# Designing an antibody Fv against a DUF4387 domain-containing protein

Target sequence: MRLEDLCAVCRSKNAGPFLITLDMIFKDPAAYGVVAAGRLITRELVADRYRIPPDDVVAIEYIDGLNAVKASYKRRVPAGSPGDPDCYGMNQEAPLLDISFPAELFNR

Starting Fv, with heavy (HC) and light (LC) chains each numbered sequentially: VH: EVQLVESGGGLVQPGGSLRLSCATSGFTFSDYWMSWVRQAPGKGLVWIGEVSPTGGFINYTPSLKDQFTISRDNAKNTLYLQMNSLRAEDTAVYYCTRGKWELPVALFRQYKYWGQGTLVTVSS VL: DIQMTQSPSSLSASVGDRVTITCRASQDVSFFLNWYQQKPGKAPKLLIYYADYLQSGVPSRFSGSGSGTDFTFTISSLQPEDIATYYCQQSLRRPITFGQGTKLEIK

All structures and binding changes here are computed predictions, not measurements.

## 1. HC W33Y

Is predicted binding diminished in the HC W33Y variant? No; it is enhanced, and the swap is kept. In CDR-H1, HC Trp33 packs against target Glu44, which the smaller tyrosine only grazes. The benefit may arise in CDR-H3, where HC Pro104 gains a backbone hydrogen bond with target Ser100.

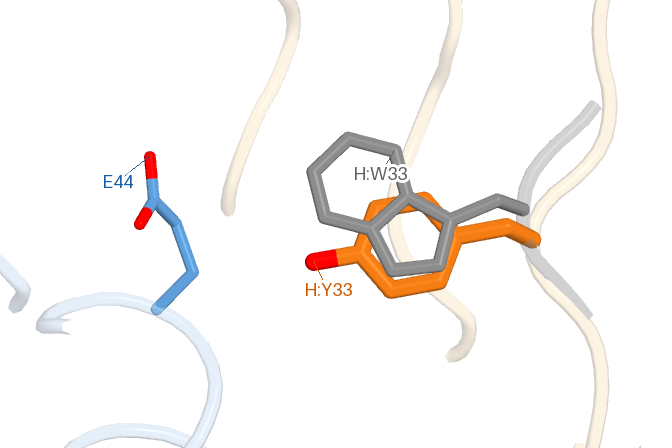
HC W33Y beside target Glu44, with the old side chain gray, the new orange and the target blue. Dashes in these pictures mark polar contacts in a single prediction; the text follows the consensus of the predictions, so the two can differ.

## 2. HC F57W + LC Y49V

Does HC F57W + LC Y49V gain or lose affinity? It loses much predicted affinity. The larger CDR-H2 ring trades target Ala47 for Arg43, and the pose shifts. Framework residue LC Tyr49 packs against and hydrogen-bonds to target Glu104, which valine hardly reaches. Either swap could be responsible.

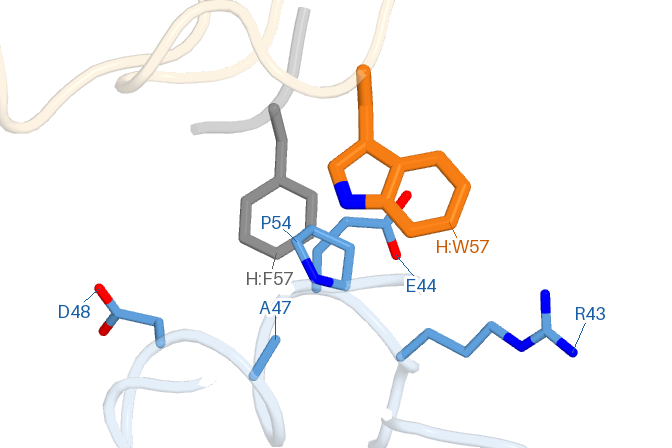
HC F57W among target Arg43, Glu44, Ala47 and Pro54.

## 3. HC P104Y + LC A51L

Is HC P104Y + LC A51L expected to keep, gain or lose binding? It is likely to lose binding. HC Pro104 rests against target Arg49, Asp98 and Ile99; tyrosine gives up that packing and the backbone bond to target Ser100, perhaps because proline's rigidity shapes the loop. LC position 51 only brushes target Arg108 either way.

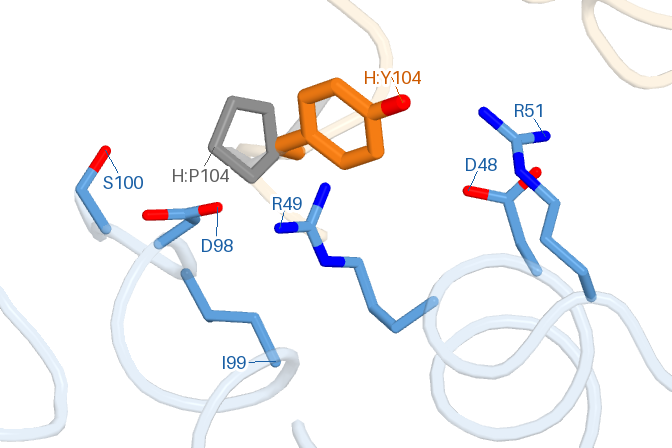
HC P104Y near target Arg49, Asp98, Ile99 and Ser100.

## 4. HC V105S

Does HC V105S weaken binding? Yes, in the model it does. HC Val105 packs against target Pro102, whereas serine only skims target Gly38 in a shifted pose. In this setting, serine seems to surrender a nonpolar contact without earning a hydrogen bond.

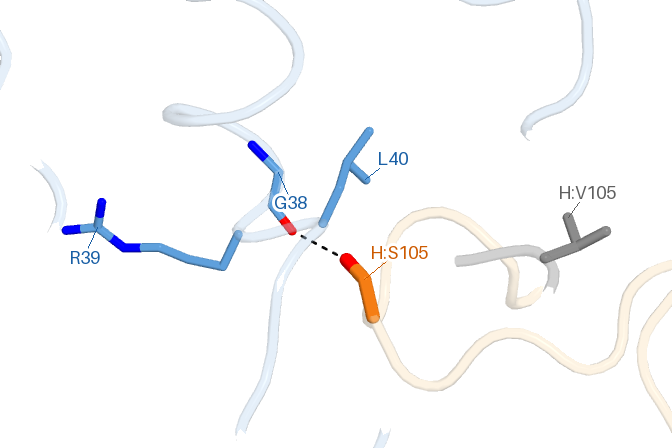
HC V105S near target Gly38, Arg39 and Leu40, with the old binder laid onto the new pose.

## 5. HC T54S + LC Y53N

Is HC T54S + LC Y53N an upgrade over the best design so far? No, it is a predicted downgrade. HC Ser54 gains a hydrogen bond to target Asp48. In CDR-L2, however, asparagine loses the hydrogen bonds LC Tyr53 makes to target Asn107 and the Glu104 backbone, which may outweigh that gain.

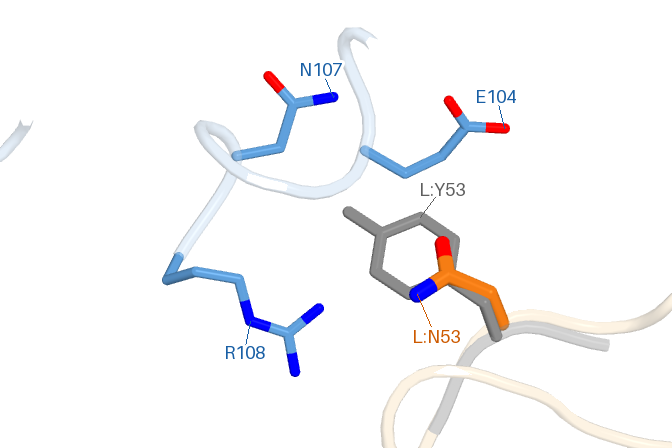
LC Y53N beside target Glu104, Asn107 and Arg108.

## 6. HC P53K + HC L107A

Does HC P53K + HC L107A strengthen or weaken the complex? It strengthens the modelled complex, and both swaps carry forward. In CDR-H2, HC Lys53 forms a salt bridge with target Asp48, where proline has no lasting contact. HC Ala107 gives up leucine's packing against target Pro102 and Leu105. The pose shifts, bringing HC Pro104 onto target Glu44 and Leu45. The charge pair plausibly helps, but neither swap is tested alone.

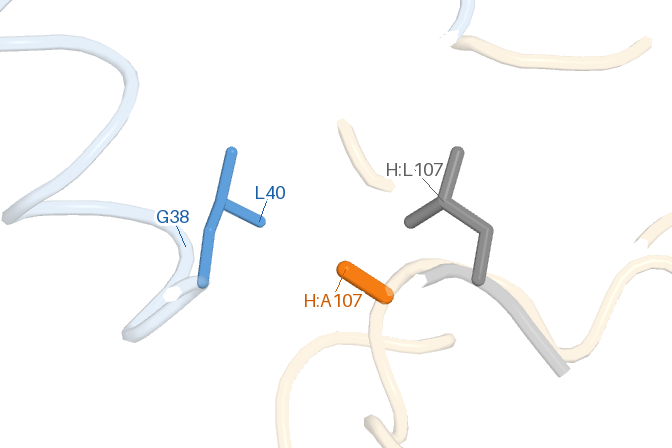
HC L107A near target Gly38 and Leu40, with the old binder laid onto the new pose.

## 7. HC F57K + HC A107F

Is predicted binding diminished with HC F57K + HC A107F? Yes, greatly. HC Lys57 adds a salt bridge to target Glu44, and HC Phe107 reaches target Leu40, Pro102 and Leu105. These gains do not explain the drop, though HC Phe108 loses target Phe101, suggesting that the adjacent rings compete for room.

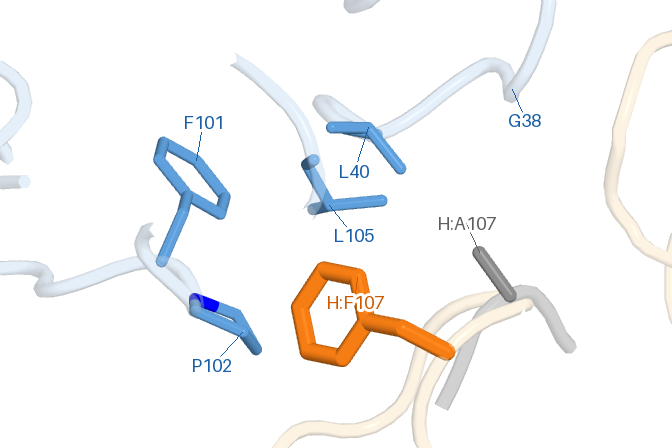
HC A107F among target Leu40, Phe101, Pro102 and Leu105.

## 8. LC Y49Q

Does the LC Y49Q variant gain or lose affinity? It loses predicted affinity. Glutamine keeps the hydrogen bond to target Glu104 but lacks tyrosine's packing, and LC Tyr53 loses its bond to the target Asn107 backbone. The ring itself therefore seems to matter.

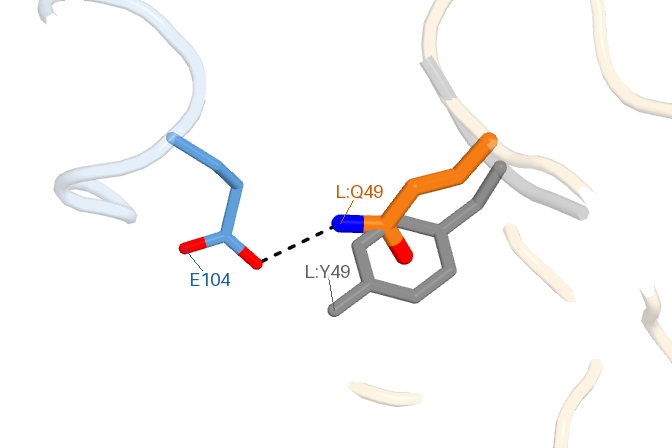
LC Y49Q beside target Glu104.

## 9. HC Y33R + LC Y50R

Should we expect HC Y33R + LC Y50R to keep, gain or lose binding? A large loss is predicted. HC Tyr33 by now hydrogen-bonds to target Glu44, while LC Tyr50 lies against target Glu104 and Leu105. The double-arginine variant cannot be placed reliably, so its contacts offer no explanation.

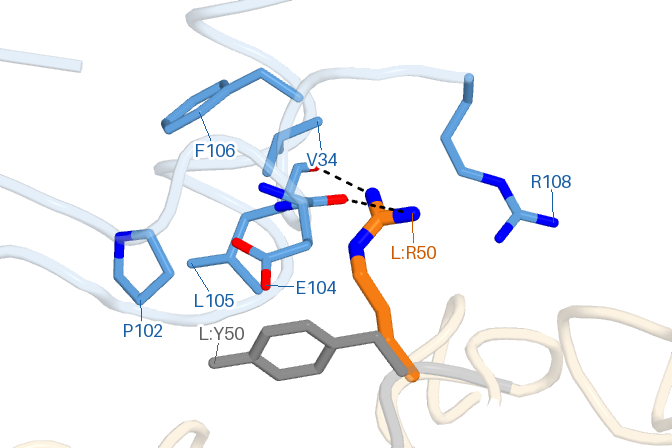
LC Y50R with target Glu104, Leu105 and Arg108.

## 10. HC Y33S + LC Y49D

Does HC Y33S + LC Y49D weaken binding? Yes, it is predicted to. HC Ser33 loses tyrosine's hydrogen bond to target Glu44. LC Asp49 puts a negative charge beside target Glu104, probably replacing a favorable contact with repulsion, although HC Lys100 gains a salt bridge to that glutamate.

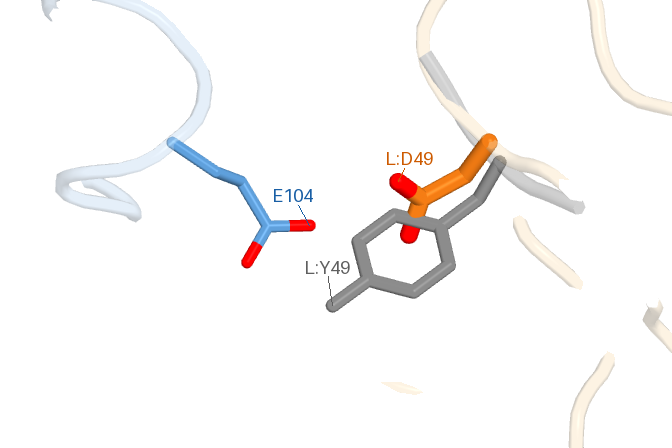
LC Y49D beside target Glu104.

## 11. HC F57L + LC Y53V

Is HC F57L + LC Y53V an upgrade for binding? No, it is a predicted sideways move and is not kept. The smaller side chains still pack against target Glu44 and Glu104, respectively. That may suffice, even though LC Val53 loses contact with target Asn107 and Arg108.

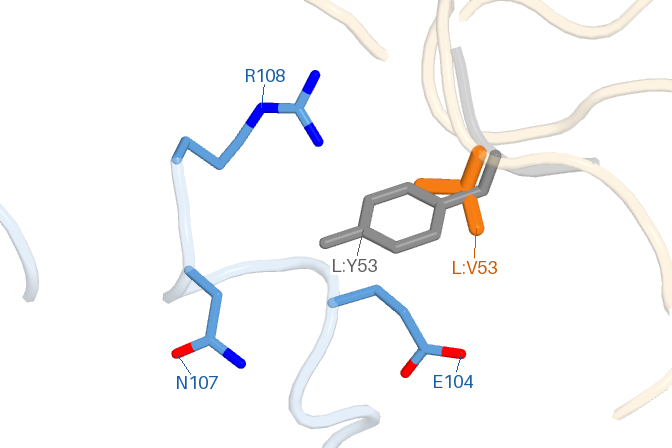
LC Y53V near target Glu104, Asn107 and Arg108.

## 12. HC W101E

Does HC W101E strengthen or weaken the complex? Neither, by prediction, so tryptophan stays. Both side chains pack against target Pro102, suggesting that this CDR-H3 contact needs no large ring.

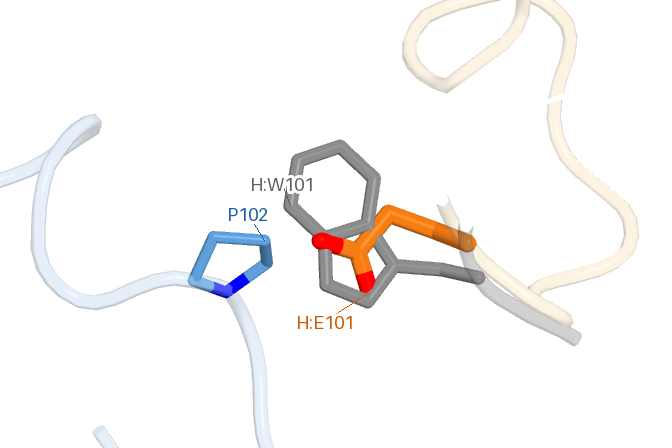
HC W101E beside target Pro102.

## 13. HC P104R + LC L92F

Is computed binding diminished with HC P104R + LC L92F? Yes, it is. HC Arg104 exchanges proline's packing against target Glu44 and Leu45 for contacts with target Arg49 and Ser100. In CDR-L3, either residue meets target Gly38, so losing proline is the likelier, though unproven, cause.

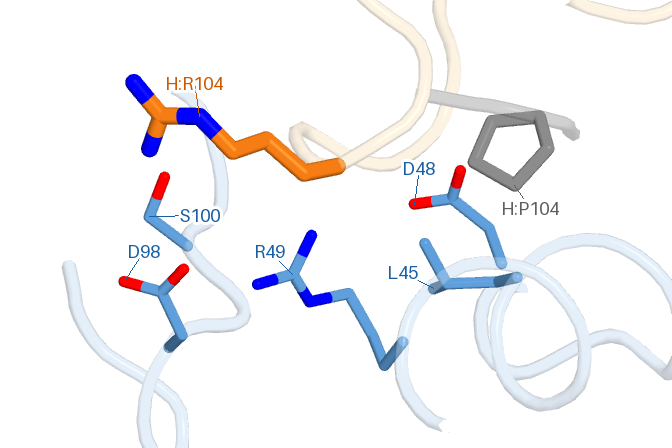
HC P104R near target Leu45, Arg49 and Ser100, with the old binder laid onto the new pose.

## 14. HC G99P + HC V105S

Does HC G99P + HC V105S gain or lose affinity? It gains predicted affinity and becomes the best design so far. HC Val105 lies against target Leu40 and Thr42; serine keeps the former contact and hydrogen-bonds to the backbone of target Gly38 and Arg39. HC Pro99, like glycine, makes no stable contact but may stiffen CDR-H3. The same serine fares worse in variant 4, so any benefit probably depends on the changed pose or the proline.

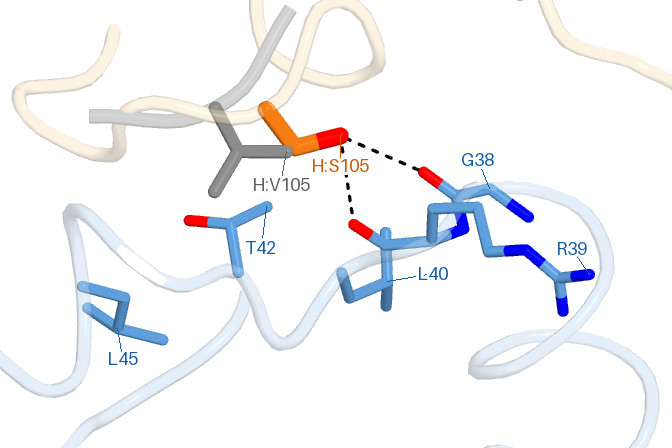
HC V105S among target Gly38, Arg39, Leu40 and Thr42.

## 15. HC F108S + LC Y53I

Is HC F108S + LC Y53I expected to keep, gain or lose binding? A loss is expected. HC Phe108 covers target Leu40, Phe101, Pro102 and Leu105; serine abandons this hydrophobic patch, and HC Ser105 loses its hydrogen bonds. LC Ile53 drops the bond to target Asn107, but variant 11 tolerates that, which points toward the missing phenylalanine.

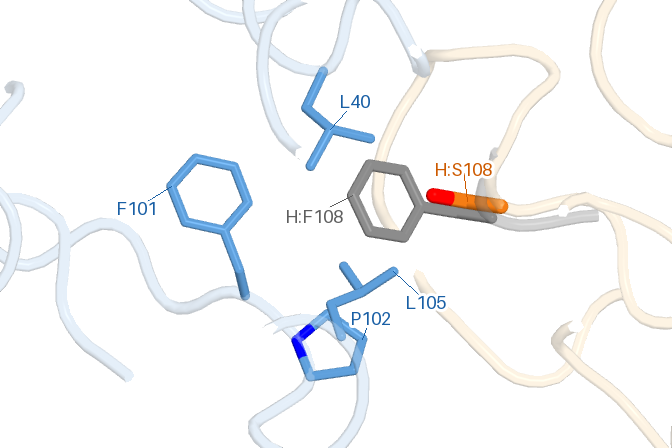
HC F108S facing target Leu40, Phe101, Pro102 and Leu105.

## 16. HC A107S + LC Y50P

Does HC A107S + LC Y50P weaken binding? Yes, according to the model. HC Ser107 adds a hydrogen bond to the target Gly38 backbone, but LC Pro50 loses tyrosine's contact with target Pro102 and backbone bond to target Arg108. LC Phe31 and Phe32 also leave target Leu105, and these losses probably dominate.

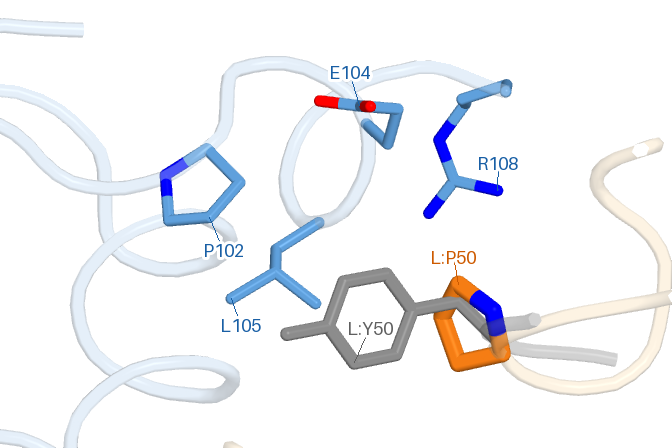
LC Y50P near target Pro102, Leu105 and Arg108.

## The resulting design

Variant 14 is the overall best, carrying HC W33Y + P53K + G99P + V105S + L107A, and is predicted to bind far better than the start.

Final sequence: VH: EVQLVESGGGLVQPGGSLRLSCATSGFTFSDYYMSWVRQAPGKGLVWIGEVSKTGGFINYTPSLKDQFTISRDNAKNTLYLQMNSLRAEDTAVYYCTRPKWELPSAAFRQYKYWGQGTLVTVSS VL: DIQMTQSPSSLSASVGDRVTITCRASQDVSFFLNWYQQKPGKAPKLLIYYADYLQSGVPSRFSGSGSGTDFTFTISSLQPEDIATYYCQQSLRRPITFGQGTKLEIK

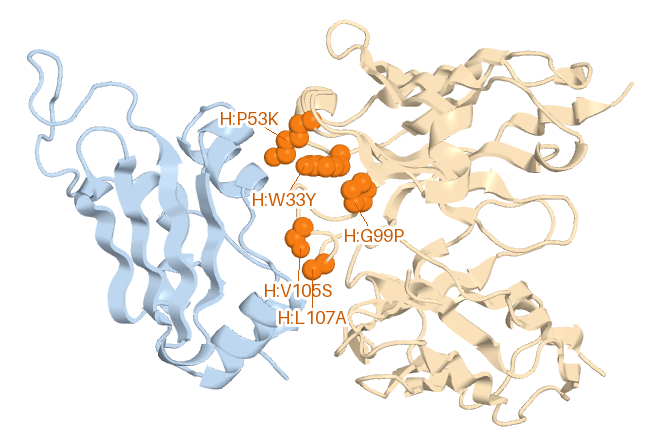
The final complex, with the target pale blue, the binder pale orange and changed side chains as orange spheres.

## What this target wants

The predictions favor aromatic cover for the target's hydrophobic patch around Pro102 and Leu105, supplied by HC Phe108 and LC Phe31, Phe32 and Tyr50. Around it, they favor LC Tyr49 against target Glu104 and complementary charges: HC Lys53 for target Asp48, and LC Asp52 for target Arg108.

In CDR-H3, the favored combination has prolines at HC 99 and 104, a small residue at HC 107, and serine at HC 105 where it can reach the target backbone. HC 101 tolerates glutamate, while HC 57 and LC 53 together accept smaller nonpolar residues.

The predictions argue against replacing HC Pro104 or removing the rings at LC 49, LC 50 and HC 108, although only LC 49 is tested alone. Avoid adding a hydrogen bond or salt bridge at the cost of established packing.